# A nanobody interface with a Bacteroidia zinc-binding protein

The target is a zinc-binding protein from Bacteroidia. Its site combines a largely hydrophobic helical surface with a neighbouring strand and a cluster of charged side chains. All structures here are computed rather than measured, so every effect on binding is a prediction.

Target sequence: MEAKLSGCDKKSVKVVFACSGTADVGELSDLVARKLQKKMKVQMKCLASVGAGVPEMIDSIRGAKILVIDGCSKDCGKLILCKNEISDFTHLRLTELGYTKGATLADAHNVDAVYEVASALL

Starting nanobody: QVQLVESGGGLVQAGGSLRLSCAVSGRTSNIFLSGWFRQAPGKEREFVATIIGRPGLTLYADSVKGRFTISRDTAKNMVFLQMNSLKIEDTALYYCAVSTTVDPRGLFRPEGYDYWGQGTQVTVSS

In silico complex, binder last:
């Protein structure tokens, strides 16, 4: 059923996932994703639902513009999407922006800095 | 010690295309941030595009999104800027810049980049 969305809306939906783990860079990724949803027309979706293979979640993001934010090189968010055969996404790893696991404040200053980068990717 | 040399600038009519090249030499193994800036007469140097890390995350100024494409050939230590649908306001001296460090607060600012080329002039005529 292709035409359920409003005819005036964009045909693509913008979605963000954050791998929020317990590490400081995971907290930063989570807060950035929440800011994206709050300040932009972007939906933060549940990464756990993708990991569990929930069909309606997988169907809902098919064809969307997807940003995946991972805190470190473990790339859990990226791997979860790839495991579920979703490969068309932009991946942002916070440690490649110069943040260090175990030495990163998830404060407003760093959230704002990463938000600027993330918003430019969408 | 990193040296950058830009090329590919010139005179082009509005709506045309140019491809800028930046040859990067010296200690290139730690370069993770490569970008393009431009400076029009009487204006501050402004961000155009950057590419971060490997395989490469690209970011663009709003004024060039959809028209310009940054790319990189790491085997040849080259950075490129493909400029399509050029406008008169794109006229500027274009600089290539790189850094061995990444500061998210500096990605869109000249202060975030350690090494600079001399620039190549792009002039767009109507």
């Amino acid at each position: 059923m292709e035409a359920k969305l409003s005819g005036c809306d964009k045909k693509s939906v913008k979605v963000v996932f954050a791998c929020s783990g317990t590490a400081d860079v995971g907290e930063l990724s989570d807060l950035v994703a929440r800011k994206l949803q709050k300040k932009m027309k972007v939906q933060m979706k549940c990464l756990a639902s993708v990991g569990a293979g929930v069909p309606e979640m997988i169907d809902s993001i098919r064809g969307a513009k997807i940003l995946v934010i991972d805190g470190c090189s473990k790339d859990c968010g990226k791997l979860i999407l790839c495991k579920n055969e979703i490969s068309d996404f932009t991946h942002l790893r916070l440690t490649e922006l110069g943040y260090t696991k175990g030495a990163t404040l998830a404060d407003a200053h760093n959230v704002d800095a990463v938000y600027e980068v993330a918003s430019a990717l969408l | 010690q990193v040296q950058l040399v830009e090329s590919g600038g010139g005179l082009v009519q509005a709506g045309g295309s140019l491809r800028l090249s930046c040859a990067v030499s010296g200690r290139t193994s730690n370069i993770f941030l490569s970008g393009w800036f431009r400076q029009a007469p009487g204006k501050e140097r402004e961000f155009v595009a950057t590419i971060i890390g490997r395989p490469g995350l690209t970011l663009y100024a709003d004024s060039v999104k959809g028209r310009f494409t940054i790319s990189r050939d790491t085997a040849k230590n080259m950075v490129f800027l493909q400029m399509n649908s050029l406008k008169i306001e794109d006229t500027a001296l274009y600089y290539c810049a790189v850094s061995t460090t990444v500061d998210p607060r500096g990605l869109f600012r000249p202060e975030g980049y350690d090494y600079w080329g001399q620039g190549t002039q792009v002039t767009v005529s109507s």

Numbering is sequential along each chain, not by an antibody scheme. Initially, the binder's CDR2 rests L57 and L59 against the target helix carrying V117, A120 and L121. In CDR3, V102 and P104 cover target L97, R105 reaches target H109, and F108 meets target E116.

## Hydrophobic contacts of CDR2 and CDR3

The variant L57I with T58P is predicted to bind more weakly than its parent, the best design so far. L57 originally touches target L121, but the variant cannot be placed reliably. Branching near the backbone at 57, or proline's rigidity at 58, may distort this segment.

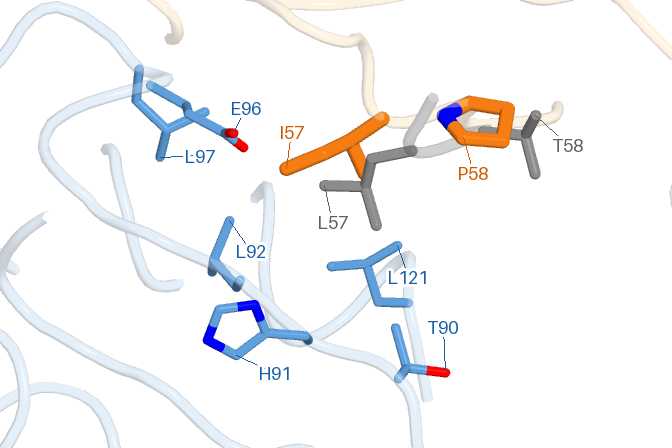
L57I and T58P near target H91, L92 and L121, with old side chains gray, new ones orange and target residues blue. In every panel, a dashed line is a polar contact in that particular model; some don't hold up in repeat predictions, and the text doesn't count them.

With I52V and P104L, predicted affinity decreases. In the parent, I52 only grazes target E96 and L97, while P104 sits against target L97 and Y99. No dependable pose emerges, possibly because proline's ring helps shape CDR3.

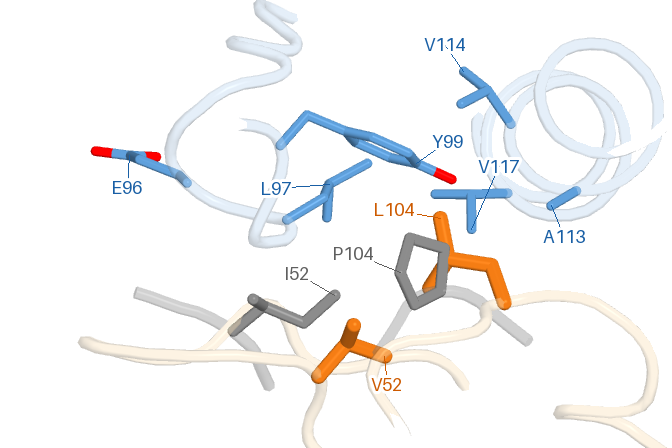
I52V and P104L near target E96, L97 and Y99.

Combining D103Y with P104M also weakens the modelled interaction and leaves the pose uncertain. D103 has no stable contact to lose, so suspicion again falls on the proline, although neither edit is isolated.

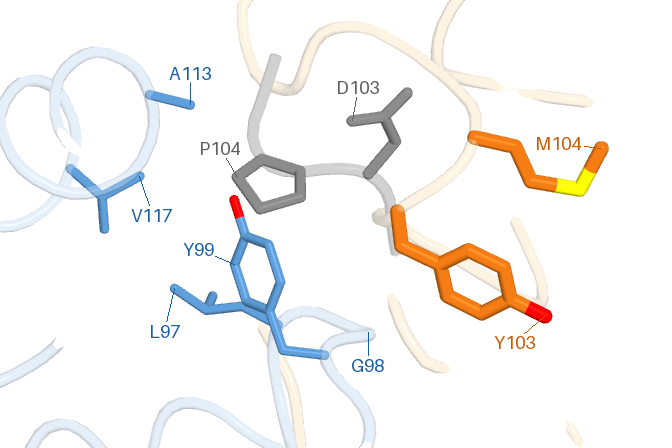
D103Y and P104M, overlaid on the parent's pose, near target L97 and Y99.

V102Y with R105T is predicted to bind more weakly. Its placement is unresolved, but threonine is probably too short to reproduce arginine's hydrogen bond to target H109, and tyrosine may crowd target L97.

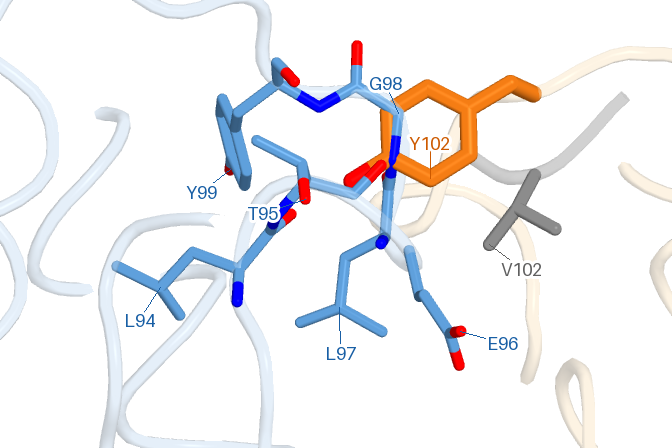
V102Y, overlaid on the parent's pose, near target L97 and Y99.

For L59Q with V102D, predicted affinity decreases sharply, and no convincing complex forms. Both edits put polar groups where aliphatic side chains covered hydrophobic target residues, which plausibly makes burial costly. The starting design remains the parent.

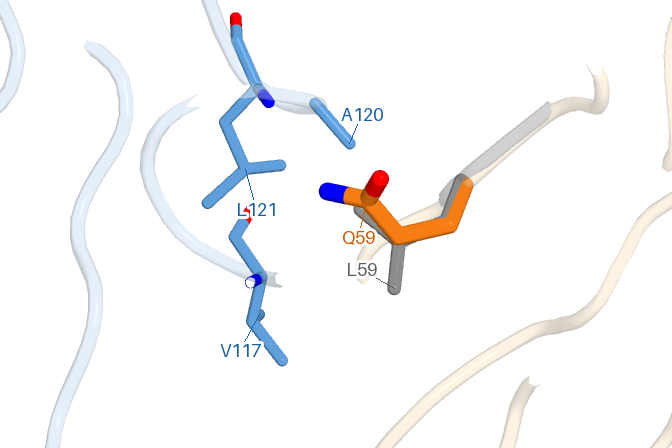
L59Q, overlaid on the parent's pose, near target V117, A120 and L121.

## The charged patch and the helix face

The R54S and P55E variant is predicted to bind much more tightly and becomes the parent. Where R54 only brushed target E96, S54 hydrogen-bonds to it through both side chain and backbone. P55 had no lasting contact, whereas E55 forms salt bridges with target K78 and R93 and hydrogen bonds with target H91 and E96. These attractions appear to outweigh the nearby negative charges of target D75 and E96.

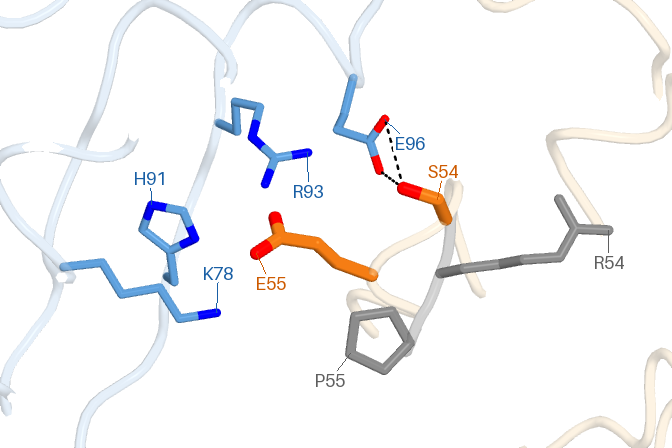
R54S and P55E near target K78, H91, R93 and E96.

L59Q with F108H makes the modelled interaction much weaker. The parent's L59 and F108 both lie against the target helix around V117, and the variant has no reliable pose. More polar side chains probably suit this surface poorly.

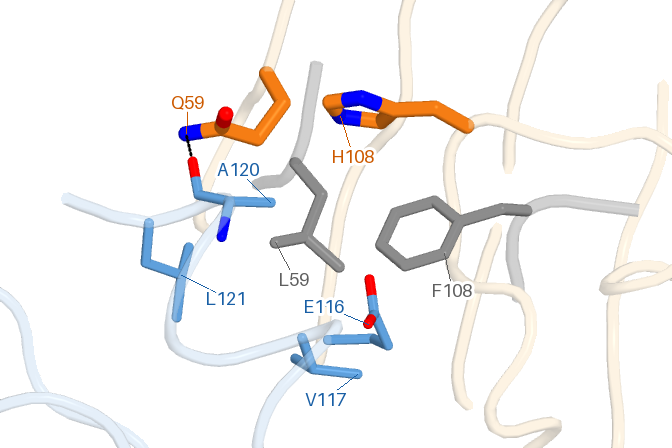
L59Q and F108H near target E116, V117, A120 and L121.

With L59W and G106I, predicted affinity increases, and both edits are carried forward. Tryptophan retains leucine's contacts, extends to target L92 and donates a hydrogen bond to the backbone of target V117. Binder L57 also reaches target L92, and P104 and L107 reach target V117, although E55 loses its backbone hydrogen bond to target E96. I106 makes no persistent contact, so the indole is the likelier cause, though an effect on loop shape remains possible.

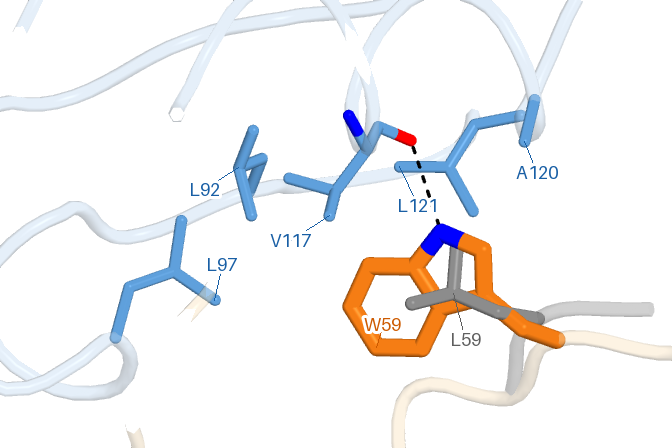
L59W near target L92, V117, A120 and L121.

Pairing E55Y with W59L greatly decreases predicted affinity. Y55 hydrogen-bonds to the target backbone at H91 and R93 but, being neutral, cannot keep the salt bridges. Leucine gives up the indole's hydrogen bond and its reach to target L92, while P104 and L107 lose contact with target V117.

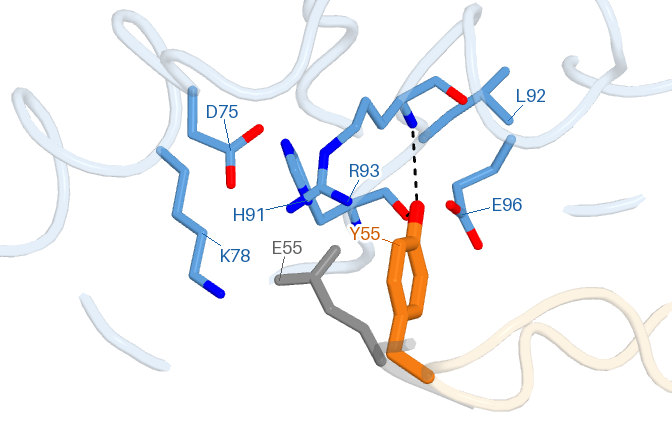
E55Y near target K78, H91, R93 and E96.

## CDR2 along the target strand

I52L with L57T strengthens the modelled interaction, giving a new parent. L52 settles against target E96 and L97, which isoleucine scarcely reached. T57 gives up target L92 but keeps L121 and adds a hydrogen bond to the backbone of target H91. E55 also lies closer against target R93 and E96, suggesting a better fit across the loop.

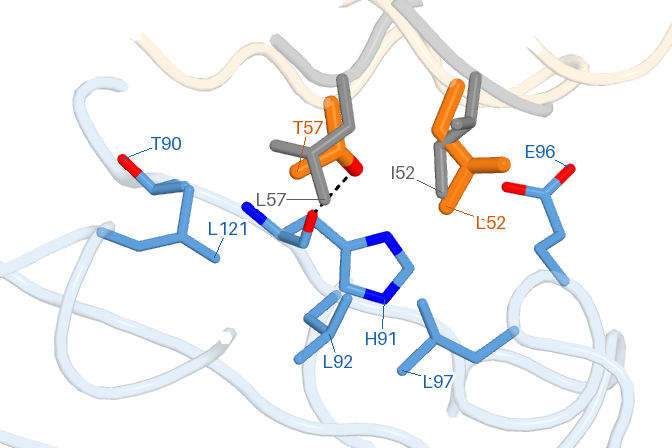
I52L and L57T near target H91, E96, L97 and L121.

The E55T and V102Q variant is predicted to bind far more weakly, with no trustworthy placement. Threonine lacks the charge to pair with target K78 and R93, and glutamine may be a poorer partner than valine for target L97.

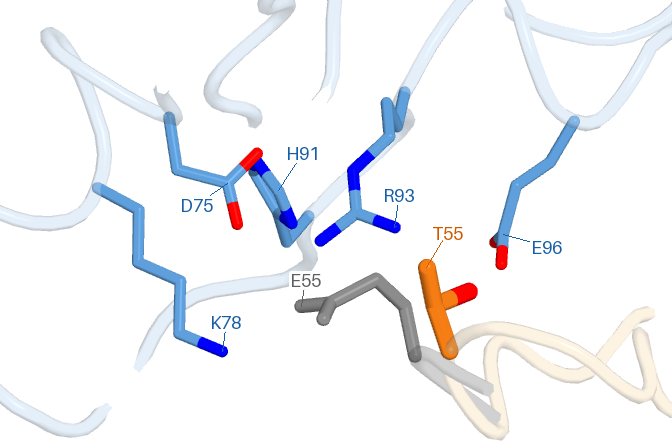
E55T, overlaid on the parent's pose, near target K78, H91 and R93.

After E55N and W59F, predicted affinity decreases. N55 preserves a hydrogen bond to target H91 but not the salt bridges. F59 still meets target V117 and L121, yet misses L92 and A120 and has no hydrogen-bond donor in its ring. Each substitute seems to supply only part of the original chemistry.

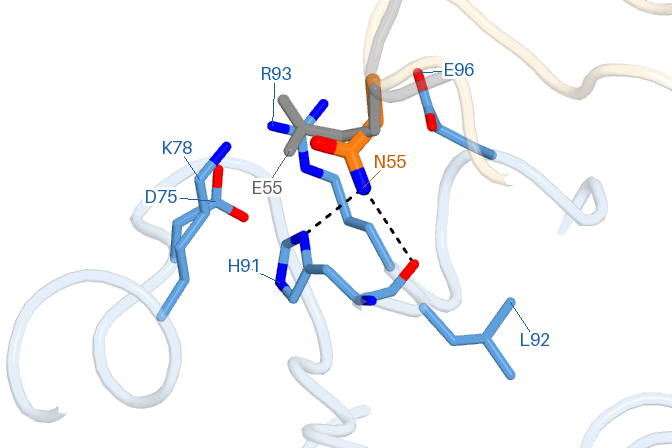
E55N near target K78, H91, R93 and E96.

## Contacts around target V117 and E96

W59L with D103F yields a much weaker modelled interaction. Leucine again loses target L92 and the hydrogen bond to target V117, and T57 loses its bond to the target strand. D103 only skimmed target L97, and F103 finds no steady partner that might compensate.

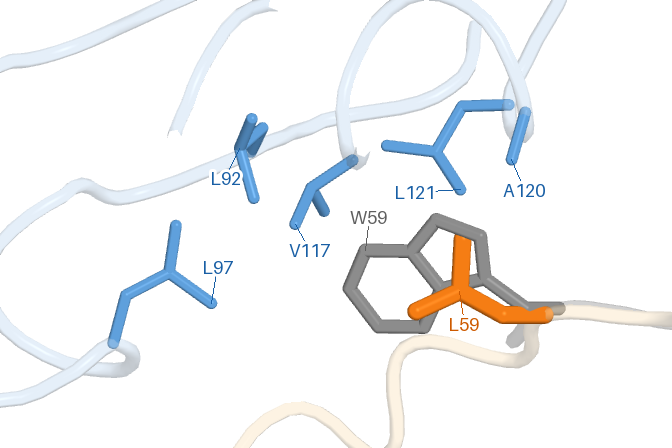
W59L near target L92, V117, A120 and L121.

With W59Y and P104I, predicted affinity falls steeply and the pose becomes uncertain. The parent's P104 contacts target L97, Y99, A113 and V117, so these edits may disturb the hydrophobic contacts of both loops at once.

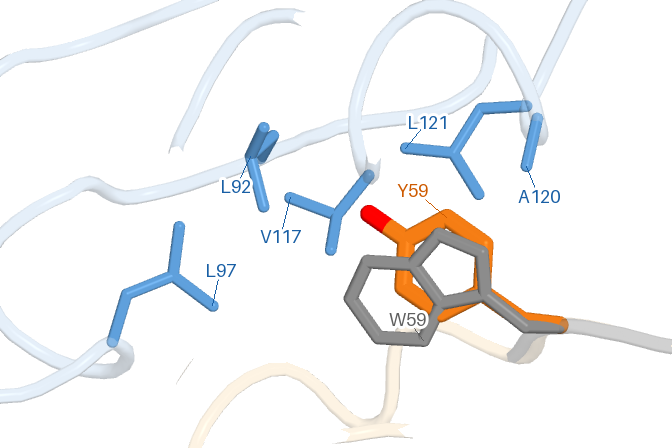
W59Y, overlaid on the parent's pose, near target L92, V117 and L121.

E55S with W59L is predicted to bind more weakly. S55 trades the salt bridges for hydrogen bonds to target E96, while L59 covers only the helix. CDR3 also loses contacts with target A113 and V117. The contacts do not explain why this decline is smaller than in the other W59L variants.

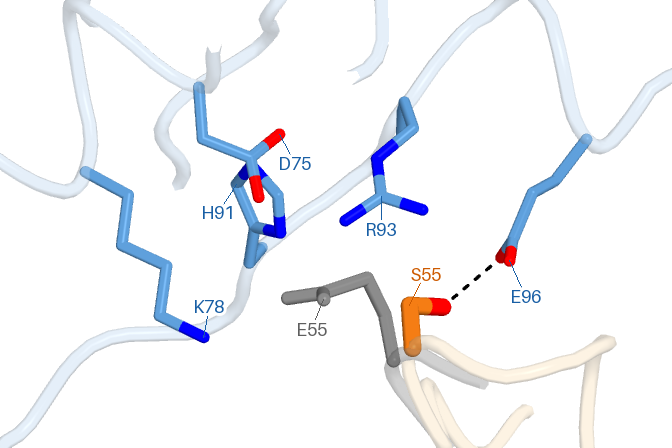
E55S near target K78, R93 and E96.

For W59Y with L107I, the modelled interaction gets much weaker. I107 touches target V117 as leucine did, whereas Y59 loses target L92, A120 and the backbone hydrogen bond. Tyrosine's ring and hydroxyl apparently cannot reproduce the indole's geometry.

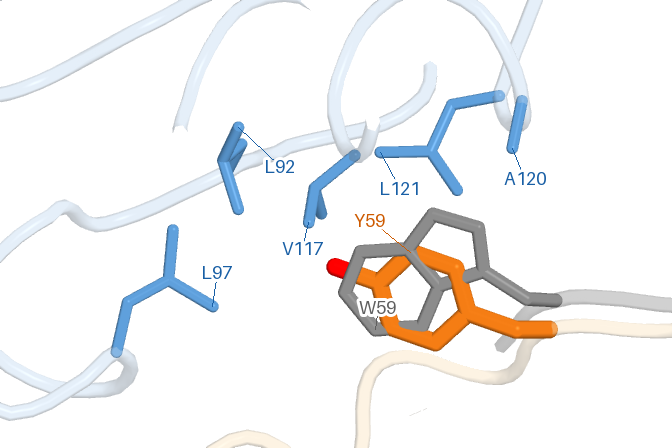
W59Y near target L92, V117, A120 and L121.

L52M with F108Y sharply decreases predicted affinity. M52 keeps leucine's partners, while Y108 retains target V117 but loses A120. Target E96 gains contact with binder F32 but no longer fits against E55, whose like charge lies nearby. These modest shifts do not fully explain so large a decline.

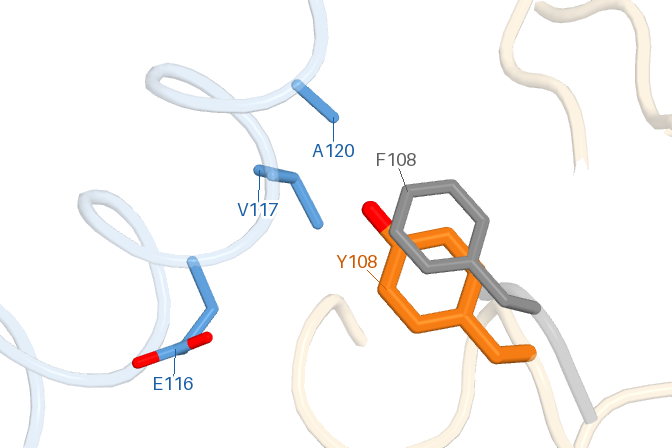
F108Y near target E116, V117 and A120.

## The assembled interface

The best design carries I52L, R54S, P55E, L57T, L59W and G106I. It is predicted to bind far more tightly than the starting nanobody, with a confidently modelled interface.

Final sequence: QVQLVESGGGLVQAGGSLRLSCAVSGRTSNIFLSGWFRQAPGKEREFVATILGSEGTTWYADSVKGRFTISRDTAKNMVFLQMNSLKIEDTALYYCAVSTTVDPRILFRPEGYDYWGQGTQVTVSS

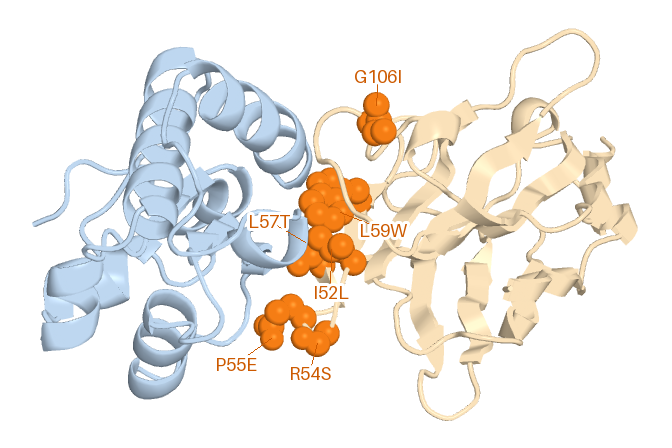
The final complex, with the target pale blue, the binder pale orange and side chains that differ from the start as orange spheres.

The predictions favor a CDR2 that spans the target's charged patch and hydrophobic helix. Glutamate at binder position 55 pairs with target K78 and R93, while tryptophan at 59 bridges target L92 and the helix and hydrogen-bonds to its backbone. Around them, the favored residues are leucine at 52 and small hydroxyl-bearing side chains at 54 and 57. In CDR3, the models favor keeping V102, P104, L107 and F108 over the hydrophobic surface, with R105 reaching target H109.

They disfavor neutral residues at 55, smaller or more polar ones at 59, added polarity at 102 or 108, and replacement of P104. Because every variant carries paired edits, these preferences for individual positions remain inferences.